The target is a protein from Salmonella enterica known as Regulator.

Target sequence: MKESYIKIMSFLLKNKENKLAPAQTREIADAAGLSIYQARQHLEYLCAAGLVRKISSGRGRSACWRLIC

Starting nanobody, numbered sequentially along the chain: QVQLVETGGGLVQAGGSLRLSCATSGFTFSIASDGWYRQAPGKERELVASIFDDGSTIYADSVKGRFTISRDNAKNTISLEMNSLKPDDTAVYYCNIFLEGPRPYTNWGQGTQVTVSS

Here is the predicted structure of the unmutated complex.
Amino acid sequence: MKESYIKIMSFLLKNKENKLAPAQTREIADAAGLSIYQARQHLEYLCAAGLVRKISSGRGRSACWRLIC
Amino acid sequence: QVQLVETGGGLVQAGGSLRLSCATSGFTFSIASDGWYRQAPGKERELVASIFDDGSTIYADSVKGRFTISRDNAKNTISLEMNSLKPDDTAVYYCNIFLEGPRPYTNWGQGTQVTVSS
Repeated sequence: MKESYIKIMSFLLKNKENKLAPAQTREIADAAGLSIYQARQHLEYLCAAGLVRKISSGRGRSACWRLIC
Repeated sequence: QVQLVETGGGLVQAGGSLRLSCATSGFTFSIASDGWYRQAPGKERELVASIFDDGSTIYADSVKGRFTISRDNAKNTISLEMNSLKPDDTAVYYCNIFLEGPRPYTNWGQGTQVTVSS
């Protein structure tokens, strides 16, 4: 669990610093070496903890995520 | 009840140094990570540095090589050594604790002001 948290947090930090749009779950899964299901589980857990924000892009779109602000 | 108290902020000239400390108490869950965040006027709060329970760290690019996060588990304190300070580092700095458990928990300090003048 801890290594995947670090990978997710590091990816989201780099994403923000490069001024990219909030990352999709698939992008985070790929960067962290996780399945989409595992990445969503971890992201929901980090979101519940208040470290990550879930961003809805509209109807029918995949969830996007960023570090809290 | 989890408490976080930041100290060490102040006014410093560009090129100067400060050390921030965060005293933590009142928790019974495993600590997954600790972090320092900052918020400048008119900007979003941003992650500055995190330290994880395995001792690994991440830093924002803007502070790499200048700032060092550390944790003293015996004293339950988290420190941020800030060197080569720039006016752009001016912000309120918040410490943060993330507790791992069945219901994850995070909490924040009230913040300490750091002002870097030219």

All structures and binding effects described here are computed predictions, not measurements.

The first design carries G101E in the binder's CDR3, and scoring suggests far poorer binding than for the starting nanobody, which is the initial reference. Gly101 makes a backbone hydrogen bond to Tyr45, in a target helix. With glutamate, the complex cannot be modelled reliably. A residue that approaches the target through its backbone may have little room for a side chain.

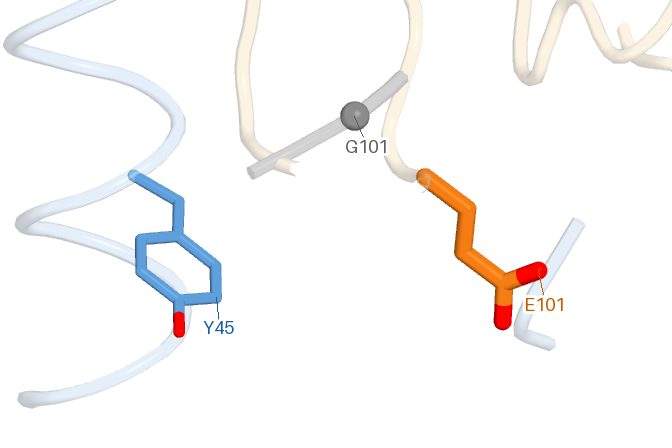
G101E beside target Tyr45, with the old side chain in gray, the new one in orange and target residues in blue. Throughout, dashed lines are the polar contacts of just the one model drawn; the text goes by what most predictions agree on, which may be fewer bonds.

Against the reference, S56R in CDR2 likely ties on binding. Ser56 only grazes target Ile6, whereas arginine rests against it and forms a salt bridge with target Glu3. The added contacts bring no evident gain, perhaps because ordering a flexible side chain and stripping water from its charge offset them.

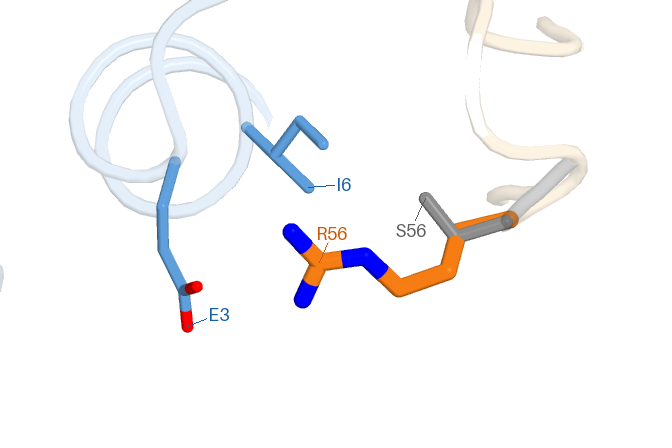
S56R with target Glu3 and Ile6.

With T106W in CDR3, predicted binding worsens sharply. Thr106 lies against target Ala49, near the end of a helix, while the tryptophan design has no dependable binding geometry. The large indole ring is probably too bulky for a position this close to the target.

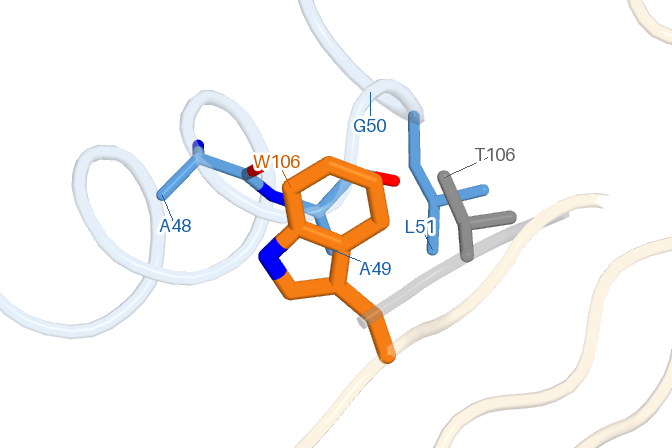
T106W with target Ala48, Ala49, Gly50 and Leu51.

Scoring of G101L in CDR3 places its predicted binding far below the reference. As with glutamate, no trustworthy complex emerges to replace the one in which Gly101 hydrogen-bonds to target Tyr45. A charged and a hydrophobic residue fare alike, which suggests that the position depends on glycine's small size or its access to unusual backbone angles.

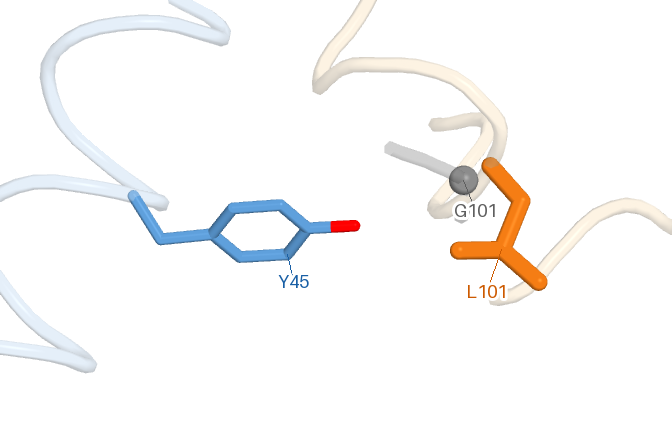
G101L with target Tyr45.

The computed effect of P104F, also in CDR3, is strongly negative. Pro104 sits against Tyr45, Ala48 and Ala49 along the target helix, and the phenylalanine design cannot be placed on the target with certainty. Both residues are nonpolar, but proline is compact and restrains the backbone, so its replacement may disturb both the fit and the shape of the loop.

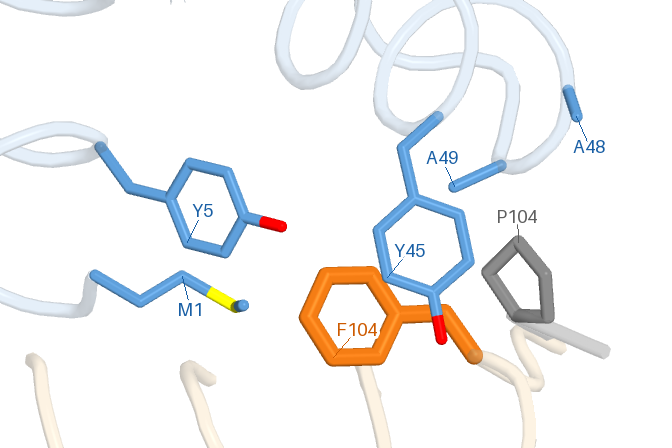
P104F with target Met1, Tyr5, Tyr45, Ala48 and Ala49.

For T106F in CDR3, scoring suggests much weaker binding. The contact between Thr106 and target Ala49 again gives way to an uncertain complex. Phenylalanine is smaller than tryptophan and has no polar group, so the shared outcome points to aromatic bulk as the likely difficulty.

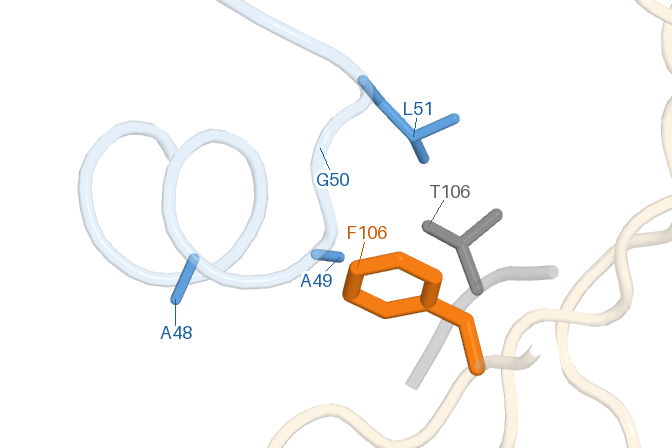
T106F with target Ala48, Ala49, Gly50 and Leu51.

Against the reference, P104S in CDR3 likely loses on binding by a wide margin. Proline's fit against target Tyr45, Ala48 and Ala49 has no reliably modelled counterpart with serine. Excess size cannot explain this result. Together with P104F, it suggests that the loop needs proline's particular shape and rigidity.

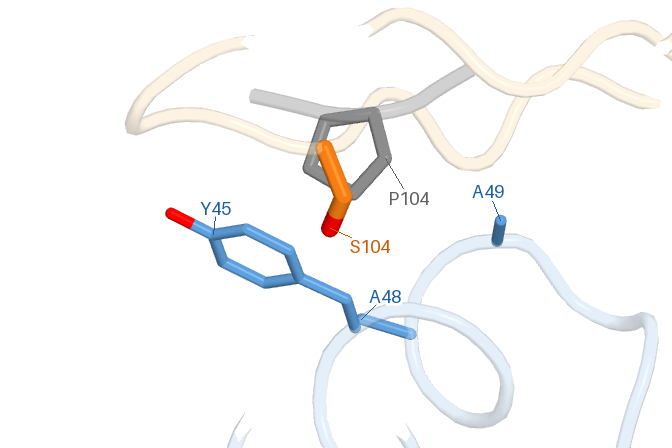
P104S with target Tyr45, Ala48 and Ala49.

With D53N in CDR2, predicted binding worsens. Asp53 lies against target Lys2 and forms a salt bridge with it, whereas the similarly sized but neutral asparagine keeps no lasting contact with the target. The binder's framework Arg45 also loses its packing against target Cys69. Removing the charge pair is a plausible cause in this reference, although the more distant change may contribute.

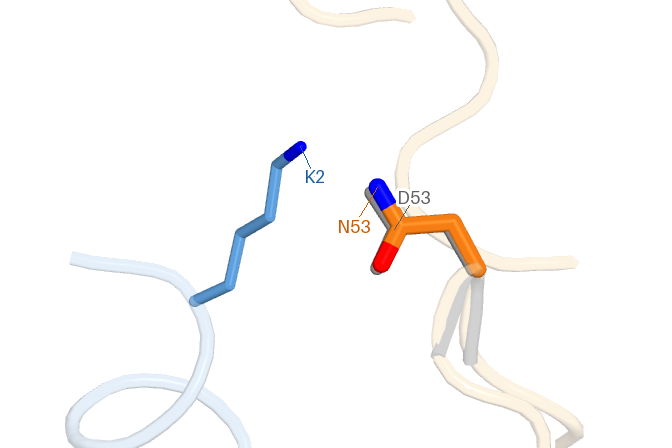
D53N with target Lys2.

Scoring of Y105T in CDR3 places its predicted binding above the reference. Tyr105 has no consistent target contact, and threonine only brushes target Ala49, so the main changes involve its neighbors. Binder Thr106 trades its packing against Ala49 for hydrogen bonds to that residue's backbone, made through both its own backbone and its side chain. Binder Pro104 meanwhile loses contact with target Ala48. The smaller, beta-branched residue probably lets the loop settle where it can pair with the end of the helix. This design becomes the reference.

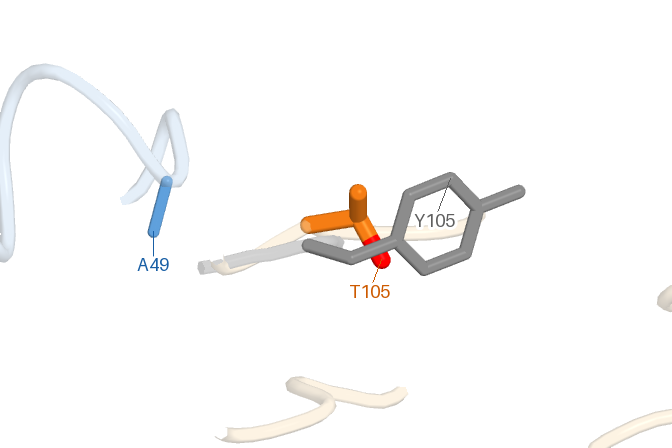
Y105T with target Ala49.

Applied to the new reference, P104S has a strongly negative predicted effect on binding. Pro104 now rests on target Tyr45 and Ala49, and serine again leaves the binder's placement unresolved. The hydrogen bonds gained nearby do not appear to make the proline dispensable.

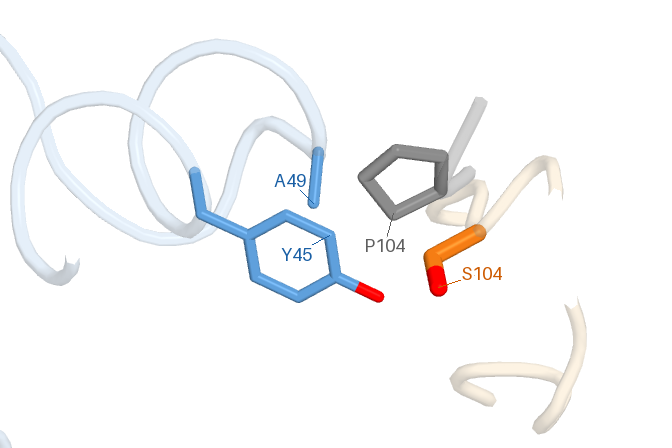
P104S laid onto the earlier design's pose, with target Tyr45 and Ala49.

For F52Y in CDR2, scoring suggests far poorer binding. Phe52 nestles against the nonpolar side chains of target Met1 and Ile6, while the tyrosine design yields no convincing complex. The added hydroxyl may be awkward to accommodate on this surface, but without a reliable structure that explanation is tentative.

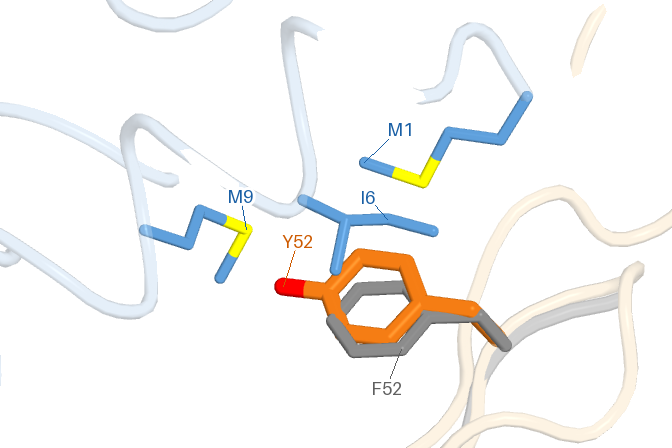
F52Y laid onto the earlier design's pose, with target Met1, Ile6 and Met9.

Against the reference, D54N in CDR2 likely wins on binding. Aspartate and asparagine both make only glancing contact with target Ile6, so the contacts do not explain the gain. One possibility is that a neutral amide is easier to hold than a charge at the edge of a hydrophobic patch. The mutation is carried forward, and the reference now contains Y105T and D54N.

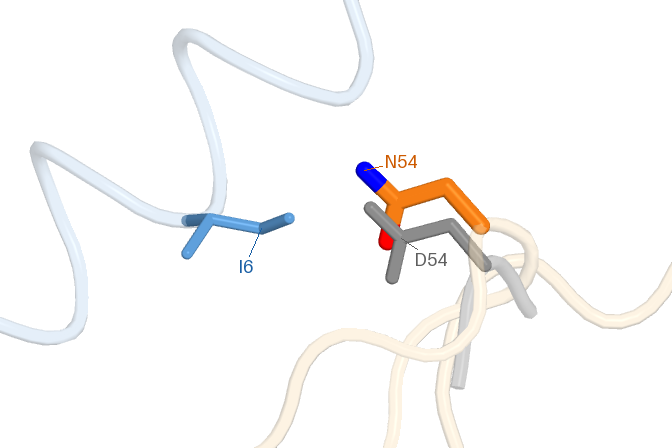
D54N with target Ile6.

When F52Y is made in this reference, predicted binding worsens, though less severely than before. Phe52 here contacts both Ile6 and Met9 on the target's first helix. Tyrosine keeps Ile6 but loses Met9, consistent with a less complete fit of the ring against the nonpolar surface.

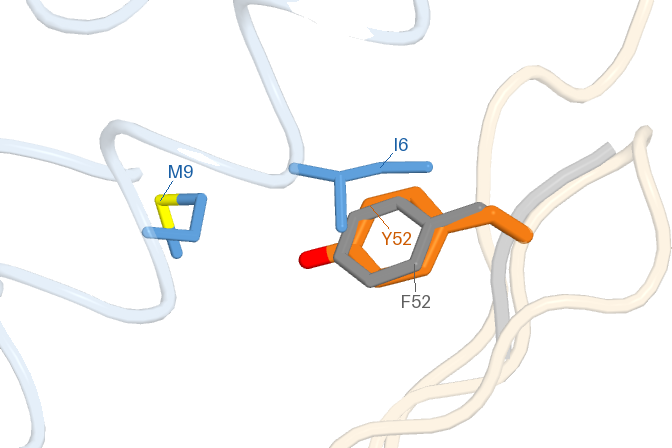
F52Y with target Ile6 and Met9.

Scoring of T106W in the same background places its predicted binding far below the reference. Thr106 now hydrogen-bonds to the backbone of target Ala49, and with tryptophan the complex again becomes indeterminate. The altered CDR3 contacts apparently leave no more room for a large ring than the original ones did.

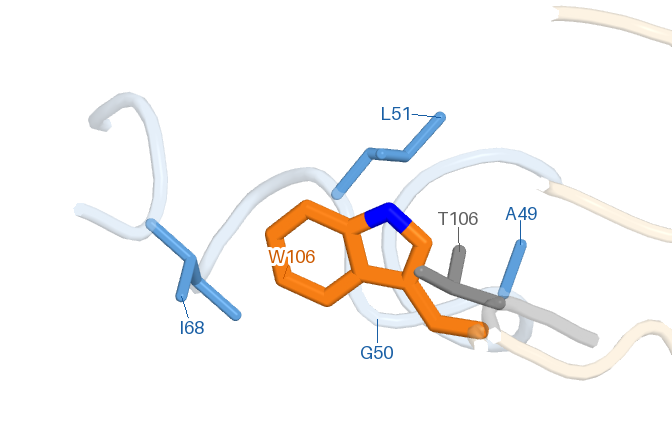
T106W with target Ala49, Gly50, Leu51 and Ile68.

The computed effect of T106V on binding is positive. Valine has nearly the shape of threonine, with a methyl group in place of the hydroxyl. It gives up the side-chain hydrogen bond to target Ala49, keeps the backbone-to-backbone one, and fits against Ala49, Gly50 and Leu51, where the target helix turns into a loop. Elsewhere, binder Arg45 gains a hydrogen bond to the backbone of target Cys69 and loses a backbone hydrogen bond with target Lys16. Given the results with aromatic residues, the likely advantage is more nonpolar contact without more bulk. T106V joins Y105T and D54N in the reference.

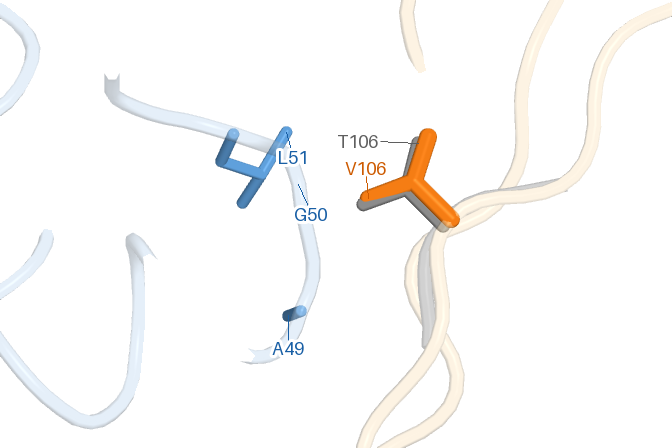
T106V with target Ala49, Gly50 and Leu51.

For F52Y in the updated reference, scoring suggests essentially unchanged binding. Phenylalanine and tyrosine both lie against target Met1 and Ile6. The penalty for the hydroxyl therefore seems to depend on the rest of the binder, and the contacts do not show why it disappears here. Tyrosine offers no predicted advantage in any of these backgrounds, and Phe52 is retained.

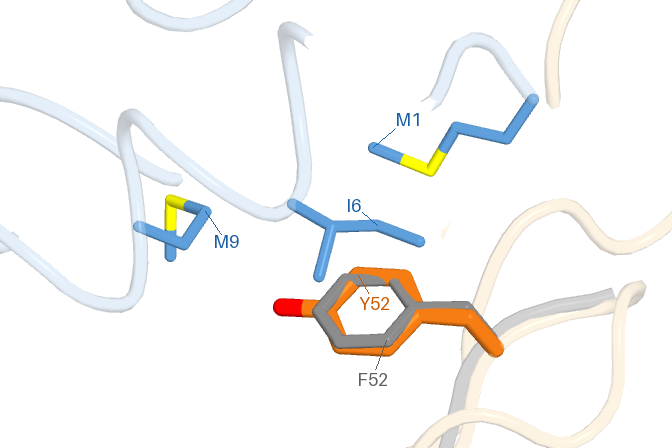
F52Y with target Met1, Ile6 and Met9.

Against this reference, S56R likely ties on binding. Arginine once more replaces a faint contact with target Ile6 by closer packing and a salt bridge to target Glu3. The same result in two backgrounds suggests that this charge pair adds little on balance, and Ser56 stays.

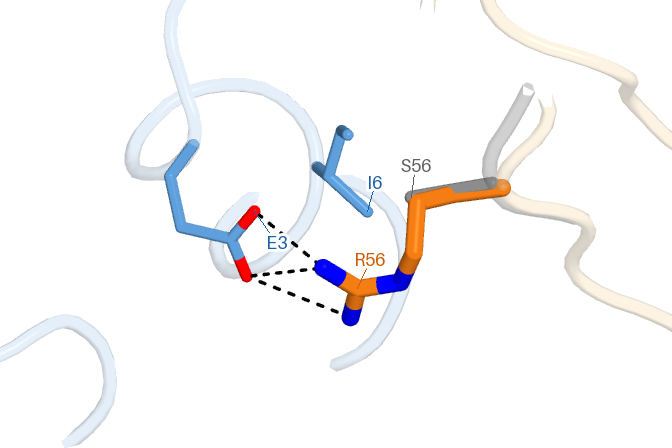
S56R with target Glu3 and Ile6.

With Y59R in CDR2, predicted binding holds steady. Tyr59 only skims target Leu13, and arginine skims both Leu13 and Glu17. Although its charge complements the glutamate, no salt bridge forms. The position appears too peripheral for this exchange to matter, and the mutation is not kept.

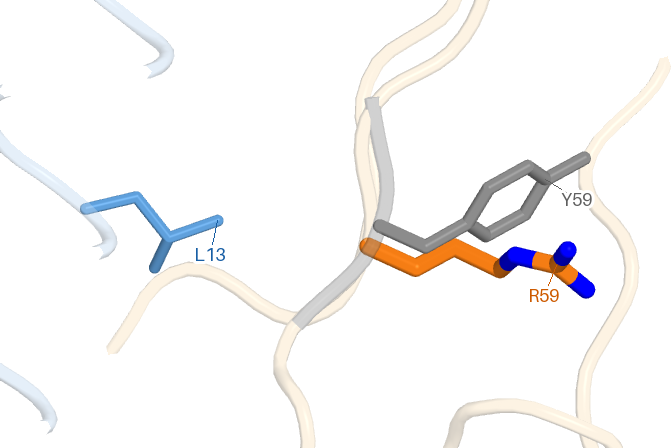
Y59R with target Leu13.

Scoring of D53S in CDR2 places its predicted binding about level with the reference. Asp53 at this stage no longer pairs with target Lys2, and instead rests against target Met1 and hydrogen-bonds to its backbone. Serine loses the packing but preserves the hydrogen bond. This may explain why removing the charge is tolerated here, whereas D53N, which broke a salt bridge and kept no stable contact, was not. The reference keeps Asp53.

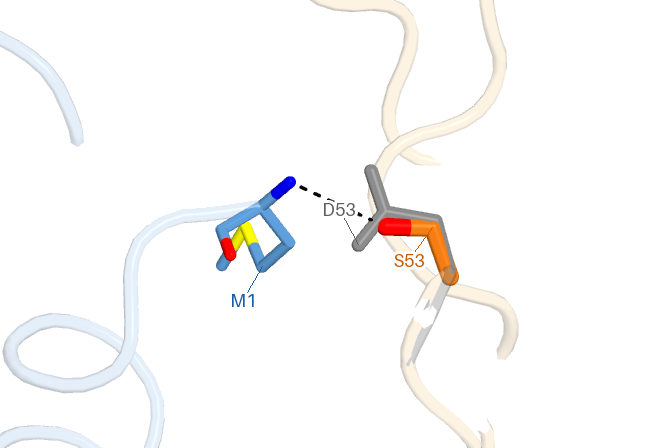
D53S with target Met1.

The best design overall carries D54N, Y105T and T106V. It is predicted to bind far better than the starting nanobody, and its interface is modelled with confidence.

Final sequence: QVQLVETGGGLVQAGGSLRLSCATSGFTFSIASDGWYRQAPGKERELVASIFDNGSTIYADSVKGRFTISRDNAKNTISLEMNSLKPDDTAVYYCNIFLEGPRPTVNWGQGTQVTVSS

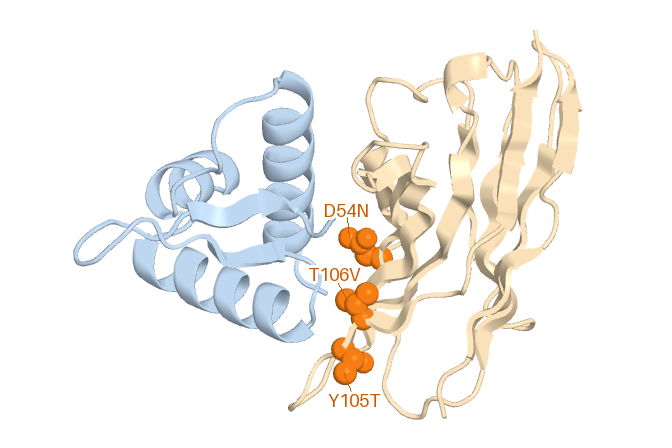
The whole final complex, with the target in pale blue, the binder in pale orange and side chains that differ from the start as orange spheres.

The predictions favor a binder whose CDR3 fits closely over the target surface running from Tyr45 to Leu51. Gly101 supplies a backbone hydrogen bond to target Tyr45, and Pro104 lies against target Tyr45 and Ala49. Neither tolerates the replacements tried. Binder position 106 does best with a small, branched, nonpolar side chain that covers target Ala49, Gly50 and Leu51 while its backbone bonds to Ala49. Beside it, threonine is preferred to tyrosine at 105, probably for its effect on the loop.

In CDR2, the predictions favor phenylalanine at 52 against target Met1 and Ile6, and neutral asparagine over aspartate at 54. Position 53 appears to need a polar side chain that stays engaged with the target's N-terminus, and aspartate and serine serve about equally in the final background.

Other modelled contacts come from positions that are never mutated, so their preferences remain untested. In CDR3, Phe98 spans target Met1, Tyr45, Leu46, Ala49 and Leu51. Binder Ala32 meets target Met1, and Ile58 lies against target Met9 and Ser10. From the framework, Leu47 covers target Leu13 and Leu67, Glu44 forms a salt bridge with target Arg66, and Arg45 holds target Cys69. Framework Asp61 makes a backbone hydrogen bond to target Glu17 despite their like charges.

The predictions argue against replacing Gly101 or Pro104, placing an aromatic ring at 106, and using asparagine at 53 while aspartate pairs with target Lys2. Tyrosine at 52 is neutral at best, and arginine at 56 or 59 brings no expected gain. Overall, they favor compact side chains and a close backbone fit over added bulk or charge.